Engineer: The target is a YlbF family regulator from Caldilineaceae, possibly just one domain of it: MTTGRQNDSRRALQLVMRHCAALQRWQLSRLYREDAHFREICRHYAICVDMQNKYARDSHTLEARRFQAQYEDLMKSLMAEVLAMVVSTETGGNSDGAQGHSRHG

The starting binder is a nanobody, numbered sequentially along its chain: QVQLVESGGGLVQVGGSLRLSCVVSGSITDIYLVGWYRQAPGKRREMVADIDSDGDTNYAGSVKGRFTISRDNAKKTSYLQMNNVKPEDTGVYYCRLLPGRFYWGQGTQVTVSS

Predicted complex (target, then binder):
């Protein structure tokens, strides 16, 4: 276990779920089992949390504050993607699972 | 503005080897994670491997033991060494960054033939 506390898949899902309504818990768990793209979003979210915390603690330089803000913005973008995926599964109007994203938008 | 240029793709025989390169240019200075992804016809783009700034790697199960990811931070370049390739490795290969996860290059085509 554990090799990678940054890569702990259970932790990544739990970090994302912290910001979602409790009633969506089963949808998020199902997405995590079934959708590799969702697993990647959760993993990237967890990395952003760790990097934001690192820069908040390791330095008071202007550069460290810029990196911290950058990861905070990514966390917001990744959470927006999570919420969009949840809404898509609820309405049944899926945007077809081929999400390389952004280029097909 | 960030640009990603993948190269090194081509035709390779089953069991053969190929090395892909991803060169990053533009105004990005904190590249924590570099990932390689592939997309086969009719399928979603899937993660293949990634490597963080400490050199720690992560691989999809289907390529573990056959592919090796590396990076050269001074050149802003990542490499994907593909060994013992299989037909299912056919696809367009892309690199991706974190942060900067919304930038994509054109990709490089890998075709595995028997």
């Amino acid at each position: 276990m554990t090799t990678g506390r940054q890569n702990d898949s259970r932790r990544a899902l739990q970090l994302v779920m912290r910001h979602c309504a409790a009633l969506q818990r089963w949808q998020l768990s199902r997405l995590y089992r079934e959708d590799a793209h969702f697993r990647e979003i959760c993993r990237h979210y967890a990395i952003c949390v760790d990097m934001q915390n690192k820069y908040a603690r390791d330095s008071h330089t202007l550069e460290a504050r810029r990196f911290q803000a950058q990861y905070e913005d990514l966390m917001k973008s990744l959470m927006a993607e999570v919420l969009a995926m949840v809404v898509s599964t609820e309405t049944g109007g899926n945007s077809d699972g081929a999400q390389g994203h952004s280029r097909h938008g | 503005q960030v640009q990603l240029v993948e190269s090194g793709g081509g035709l390779v025989q089953v069991g053969g080897s190929l090395r892909l390169s991803c060169v990053v240019s533009g105004s990005i200075t904190d590249i924590y994670l570099v990932g390689w992804y592939r997309q086969a016809p009719g399928k979603r783009r899937e993660m293949v491997a990634d490597i963080d700034s400490d050199g720690d790697t992560n691989y999809a199960g289907s390529v573990k033991g056959r592919f090796t990811i590396s990076r050269d931070n001074a050149k802003k370049t990542s490499y994907l060494q593909m060994n013992n390739v299989k037909p299912e490795d056919t696809g367009v290969y892309y690199c991706r960054l974190l942060p900067g996860r919304f930038y994509w290059g054109q990709g490089t085509q890998v075709t595995v033939s028997s």

Where does it sit?

Analyst: On a helical surface running from about H37 to E81 of the target. In the binder's CDR1, D30 meets target F67 and Y71, and Y32 covers I47 and M51. Framework Y37 and CDR3 R96 engage target E40, while CDR2 D50 pairs with target R43. The rest of CDR3 reaches target H44, I47 and the stretch from Q70 to E81. All structures and binding effects here come from computation rather than measurement.

Engineer: What does L33Q+L98S do?

Analyst: It is predicted to weaken binding greatly, and no reliable pose emerges. Binder L98 packs against target H44 and I47, while L33 only grazes that area. Replacing both leucines with polar residues probably removes useful hydrophobic surface, though their effects cannot be separated.

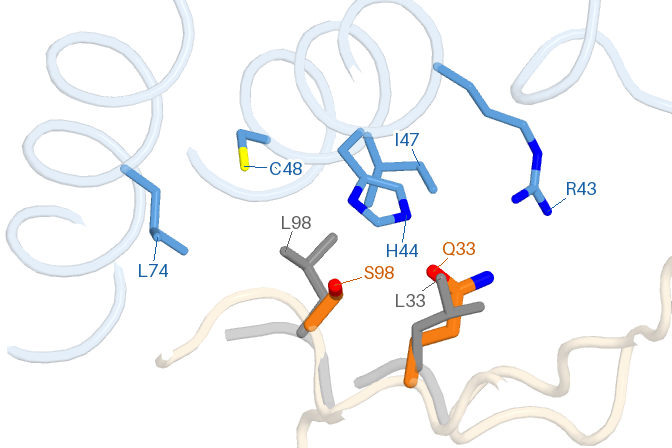
L33Q+L98S on the earlier pose near target R43, H44, I47 and L74, with old side chains gray, new ones orange and target residues blue. Dashes in these pictures mark polar contacts in a single prediction; the text counts only contacts that most of the models share.

Engineer: And P99Q, in CDR3?

Analyst: Predicted binding is improved, making this the running best. The proline rests on target Q70 and Y71. Glutamine packs on F67 and Y71, and its amide adds what proline cannot, hydrogen bonds to Y55 and Y71. The pose shifts too. Binder G100 bonds to target Y71 through its backbone, binder R96 bonds to target H44, and binder L98 trades H44 and I47 for Y71. Binder D30 leaves target F67 and now bonds to Y55.

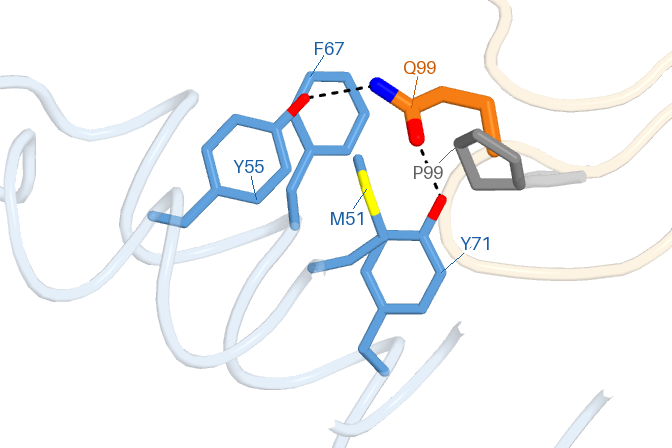
P99Q beside target M51, Y55, F67 and Y71.

Engineer: With Q99 carried forward, how does T57Q+F102G fare?

Analyst: It is expected to be a much weaker binder. T57, in CDR2, hardly reaches target R5, whereas binder F102 lies against target H44 and L74. The variant cannot be placed with confidence. Losing the aromatic ring is a plausible cause, but T57Q may contribute.

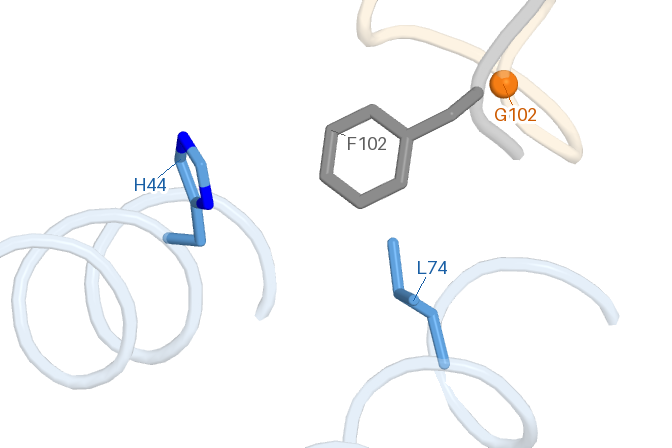
F102G on the earlier pose, with target H44 and L74.

Engineer: What about D30M, in CDR1?

Analyst: The predicted effect is strongly negative. The aspartate hydrogen bonds to target Y55, while methionine only brushes M51, K54 and Y55 in a shifted pose. A longer, greasy side chain seems a poor substitute for a carboxylate that accepts the tyrosine's hydroxyl hydrogen.

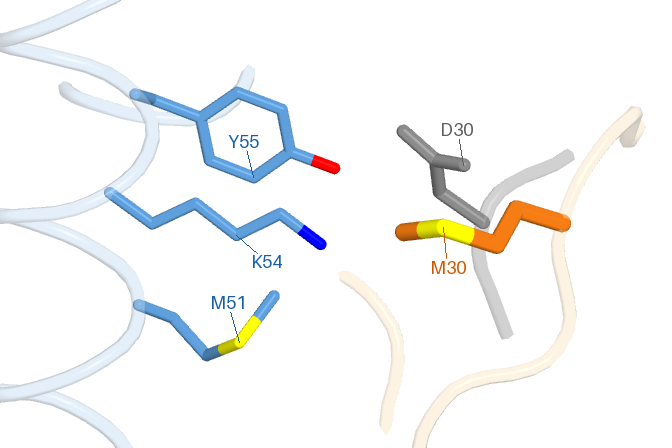
D30M near target M51, K54 and Y55.

Engineer: How does L98W compare with the running best?

Analyst: Predicted binding is sharply reduced. The leucine sits against target Y71, and with tryptophan the complex has no dependable arrangement. The indole may be too bulky for the space, though that is only an inference.

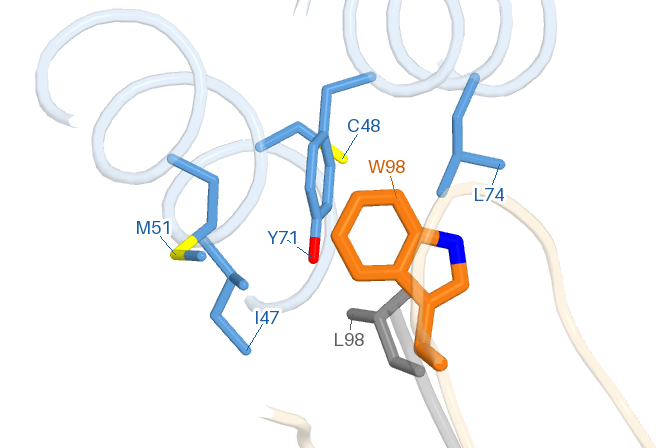
L98W on the earlier pose, among target I47, C48, M51, Y71 and L74.

Engineer: What happens with D50L, in CDR2?

Analyst: That substitution is predicted to weaken binding greatly. The aspartate forms a salt bridge with target R43, which leucine cannot do. The binder adopts a different pose, with the leucine against target H44, so the charge pair probably helps fix its orientation.

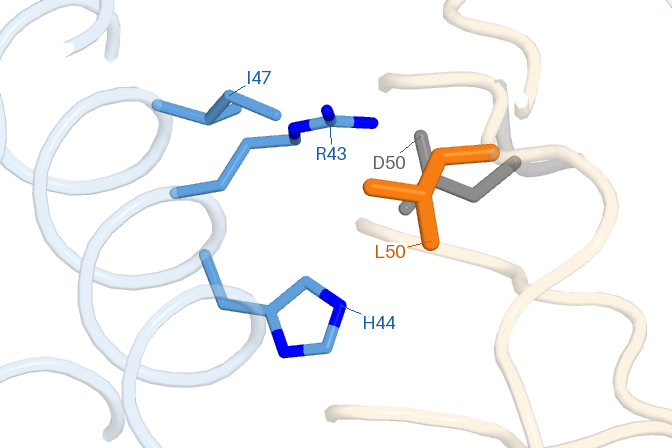
D50L near target R43, H44 and I47.

Engineer: And L98R+G100M?

Analyst: This design is expected to be a far weaker binder, and its placement is uncertain. Both original residues engage target Y71, L98 by packing and G100 through a backbone hydrogen bond. Arginine brings charge to a hydrophobic contact, and methionine may restrict a loop shape that glycine allows. Either could be responsible.

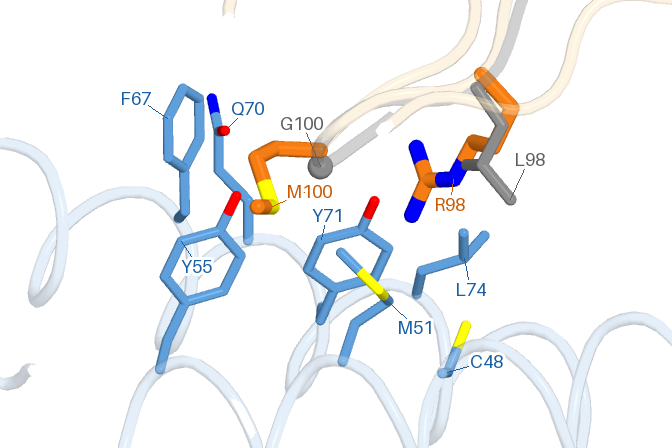
L98R+G100M on the earlier pose, near target M51, Y55, F67, Y71 and L74.

Engineer: What does D30G do?

Analyst: Predicted binding is reduced. Glycine gives up the hydrogen bond to target Y55 and makes no lasting contact. The pose shifts, and binder Y37 stops packing on target E40. Methionine loses the same bond, which suggests that aspartate's polar group matters here.

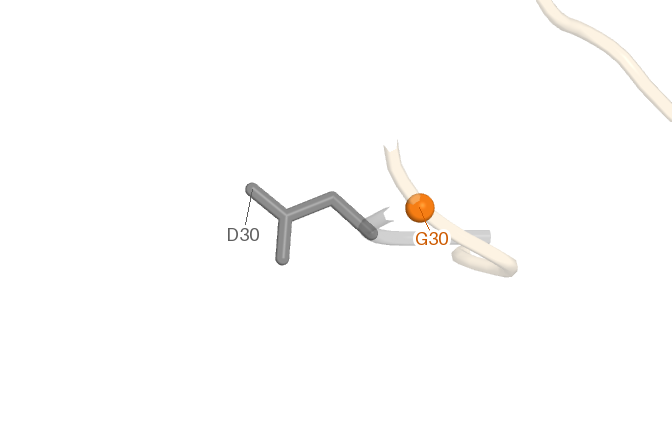
D30G, with no target residue close enough to be drawn.

Engineer: How about N58D+Q99P?

Analyst: The predicted effect is negative. In CDR2, position 58 exchanges packing on target R43 for packing and a salt bridge with target R5. Proline returns to target Q70 and Y71 without glutamine's hydrogen bonds, and the binder's G100 and R96 bonds disappear as the pose shifts. Binder D30 and L98 recover their starting packing. Undoing P99Q probably costs something, but this pair does not isolate it.

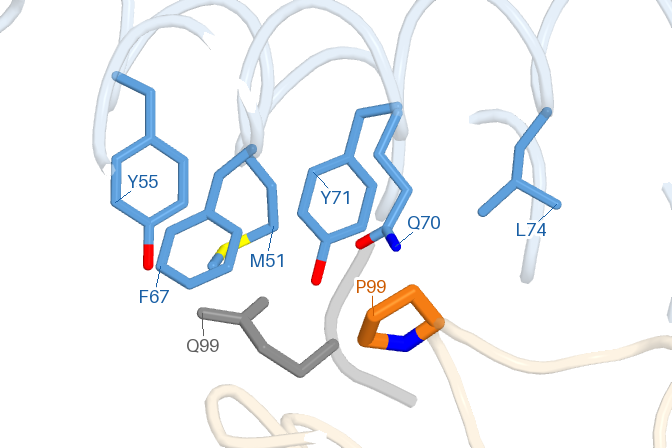
Q99P near target Y55, F67, Q70 and Y71.

Engineer: Then what is N58D like alone?

Analyst: It is expected to be a weaker binder than the running best. Asparagine packs on target R43, and aspartate forms a salt bridge with it. That looks attractive, so the contacts do not explain the loss. One possibility is that binder D50 already serves this arginine, leaving another acid little to gain.

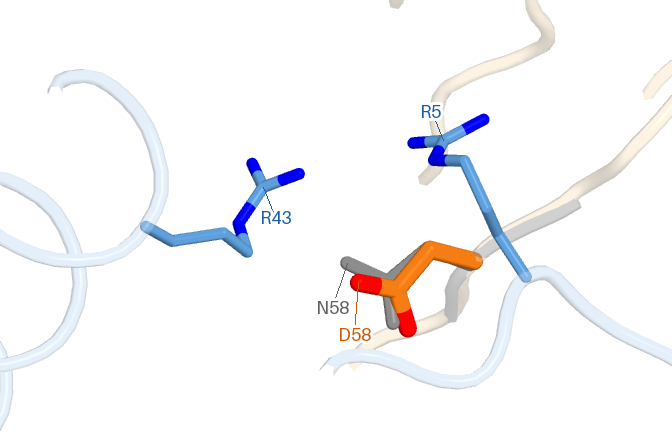
N58D with target R5 and R43.

Engineer: What comes of Q99W?

Analyst: Predicted binding is greatly reduced. Tryptophan keeps the packing on target F67 but loses the hydrogen bonds to Y55 and Y71, along with the Y71 packing. In the shifted pose, binder L33 reaches target H44 and the backbone of binder D56 bonds to target R43, evidently without compensating. Like the proline comparison, this points to the value of glutamine's amide.

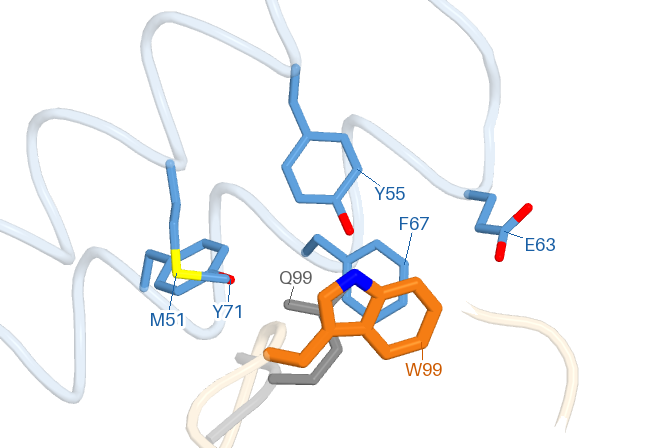
Q99W among target M51, Y55, E63, F67 and Y71.

Engineer: And N58G?

Analyst: It is predicted to weaken binding. Glycine has no side chain to lay against target R43. The pose moves, letting binder Y37 bond to target H44 and binder L98 touch target I47. Since aspartate also falls short, a neutral side chain that packs on the arginine seems preferable.

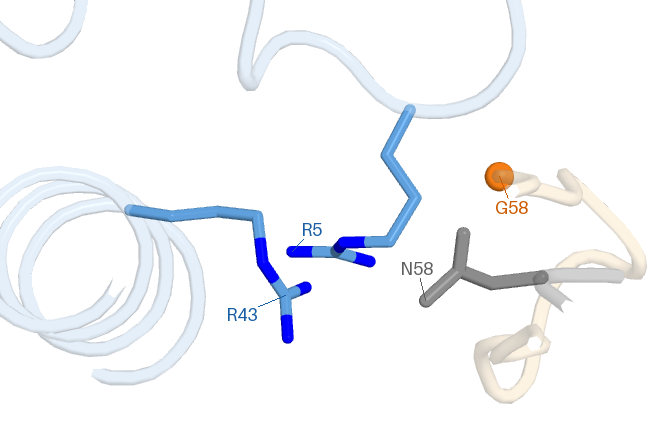
N58G with target R5 and R43.

Engineer: What does Y32I do in CDR1?

Analyst: Predicted binding is essentially unchanged, so the running best stays. Tyrosine covers target I47 and M51, whereas isoleucine holds only M51. Meanwhile, the binder's framework M47 gains packing on target E40. The tyrosine hydroxyl appears dispensable at this hydrophobic patch.

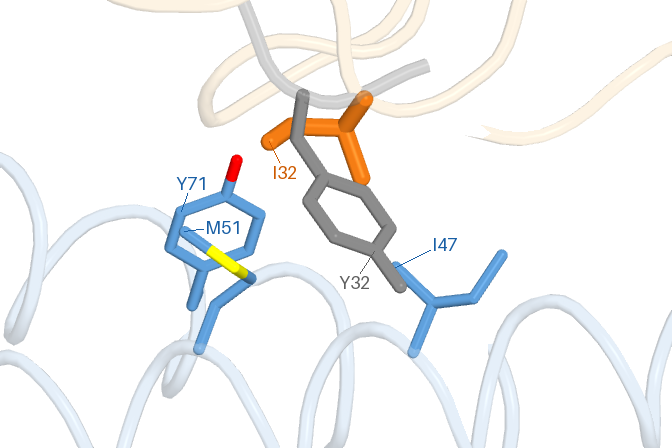
Y32I near target I47, M51 and Y71.

Engineer: And next door, L33W?

Analyst: The predicted effect is negative. Leucine only skims target R43, H44 and I47, while tryptophan packs on E40, H44 and I47. The pose shifts, adding a hydrogen bond from binder Y32 to target K54 and a salt bridge from binder D52 to target R43. However, binder R96 loses its bond to target H44, and binder D50 comes close to the like-charged target E40. Those costs may outweigh the gains.

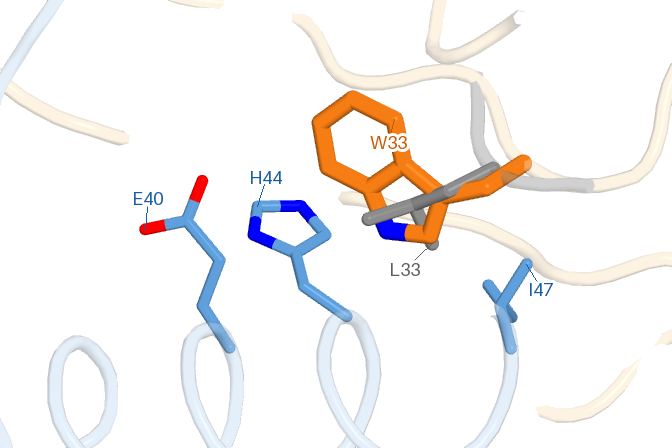
L33W against target E40, H44 and I47.

Engineer: How does L33V behave?

Analyst: It too is expected to be a weaker binder. Valine packs on target H44 and I47, and binder M47 on target E40. Again the pose shifts, pairing binder D52 with target R43 and bringing binder D50 near target E40. A larger and a smaller residue share this pattern, so leucine may preserve a pose that keeps those acids apart.

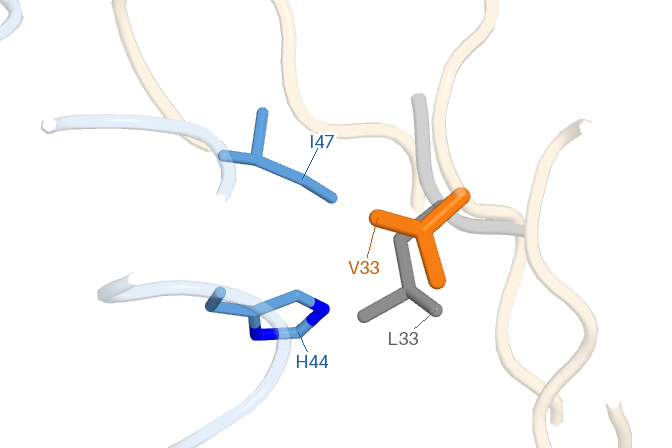
L33V against target H44 and I47.

Engineer: What about R101D+F102A, in CDR3?

Analyst: Predicted binding is severely reduced, with no trustworthy pose. Binder R101 makes only glancing contact with target Q70, while binder F102 packs on target H44 and L74. As with T57Q+F102G, removing the ring accompanies a large loss, but here the charge reversal could also matter.

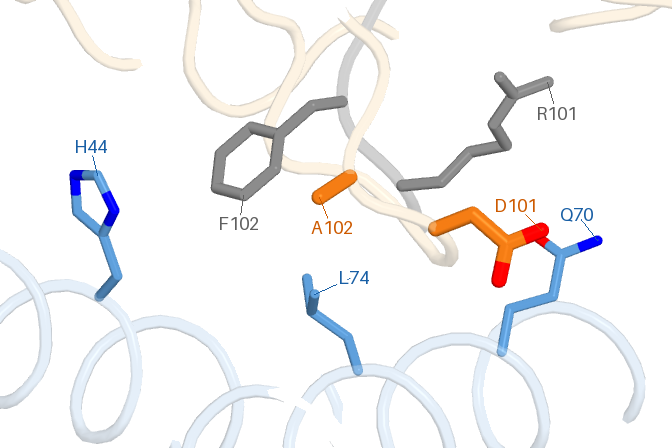
R101D+F102A near target H44, Q70 and L74.

Engineer: And Y32F+V34L?

Analyst: This pair is predicted to strengthen binding, and it becomes the running best. Phenylalanine keeps tyrosine's packing on target I47 and M51. Neither valine nor leucine at binder position 34 holds a steady target contact. The pose shifts, and binder D30 regains packing on target F67. Dropping the hydroxyl may suit the greasy patch, or L34 may adjust the loop from within, but neither substitution is isolated.

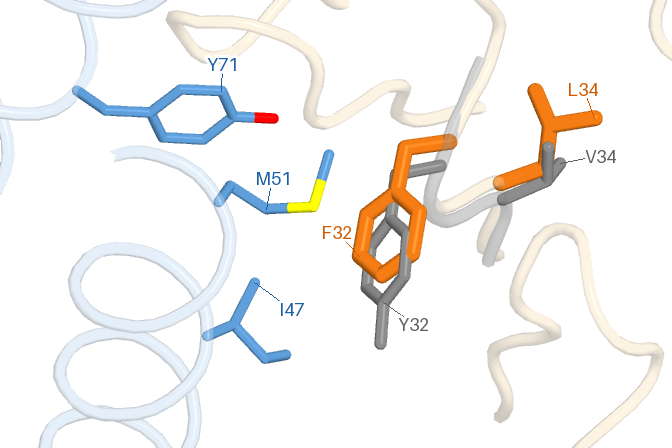
Y32F+V34L, with target I47, M51 and Y71.

Engineer: Building on that, what does I28N+F32W do?

Analyst: Predicted binding is reduced. Binder I28 lightly touches target E63 and F67, and asparagine makes no stable contact. Tryptophan keeps target M51 but loses I47, which binder L98 picks up. Also lost are binder T29's hydrogen bond to target E63, binder D30's packing on target F67, and framework R44's packing on target H37. Either substitution might unsettle CDR1.

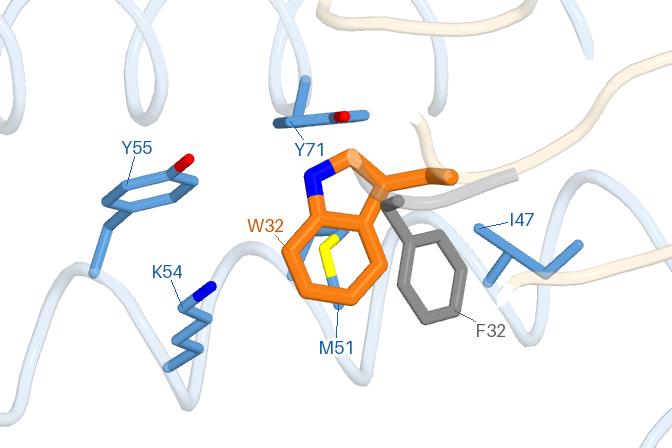
F32W near target I47, M51, K54, Y55 and Y71.

Engineer: Which design is best overall?

Analyst: The one carrying Y32F+V34L+P99Q. It is expected to be a much stronger binder than the start, and its interface is modelled with confidence: QVQLVESGGGLVQVGGSLRLSCVVSGSITDIFLLGWYRQAPGKRREMVADIDSDGDTNYAGSVKGRFTISRDNAKKTSYLQMNNVKPEDTGVYYCRLLQGRFYWGQGTQVTVSS

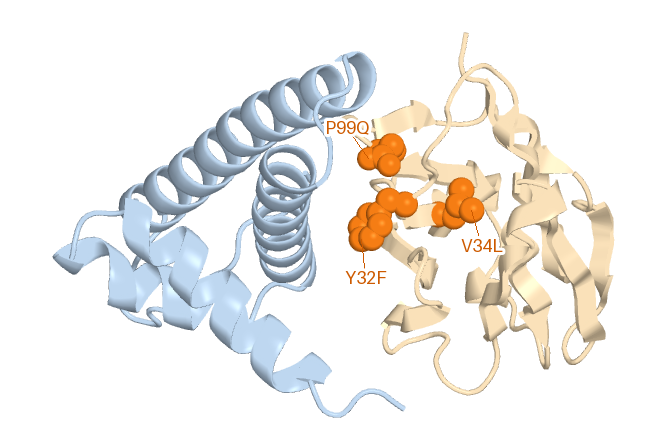
The final complex, with the target pale blue, the binder pale orange and side chains that differ from the start as orange spheres.

Engineer: So what does this target want from a binder?

Analyst: The predictions favor a polar fit to its aromatic cluster of Y55, F67 and Y71. The binder supplies glutamine at 99 to bond with both tyrosines, aspartate at 30 for Y55, and leucine at 98 and the G100 backbone against Y71. Target I47 and M51 suit a hydrophobic residue at 32, phenylalanine in the best design, alongside L34. Target H44 and L74 appear to want the ring of binder F102, although it changes only in pairs. Target R43 favors an acid at 50 and neutral asparagine at 58. Binder T29, Y37 and R96 add hydrogen bonds to target E63, E40 and H44, respectively.

The predictions argue against tryptophan at 33, 98 or 99, valine at 33, losing the acids at 30 or 50, and poses that push binder D50 toward target E40. Extra packing or a new salt bridge does not by itself mean better predicted binding.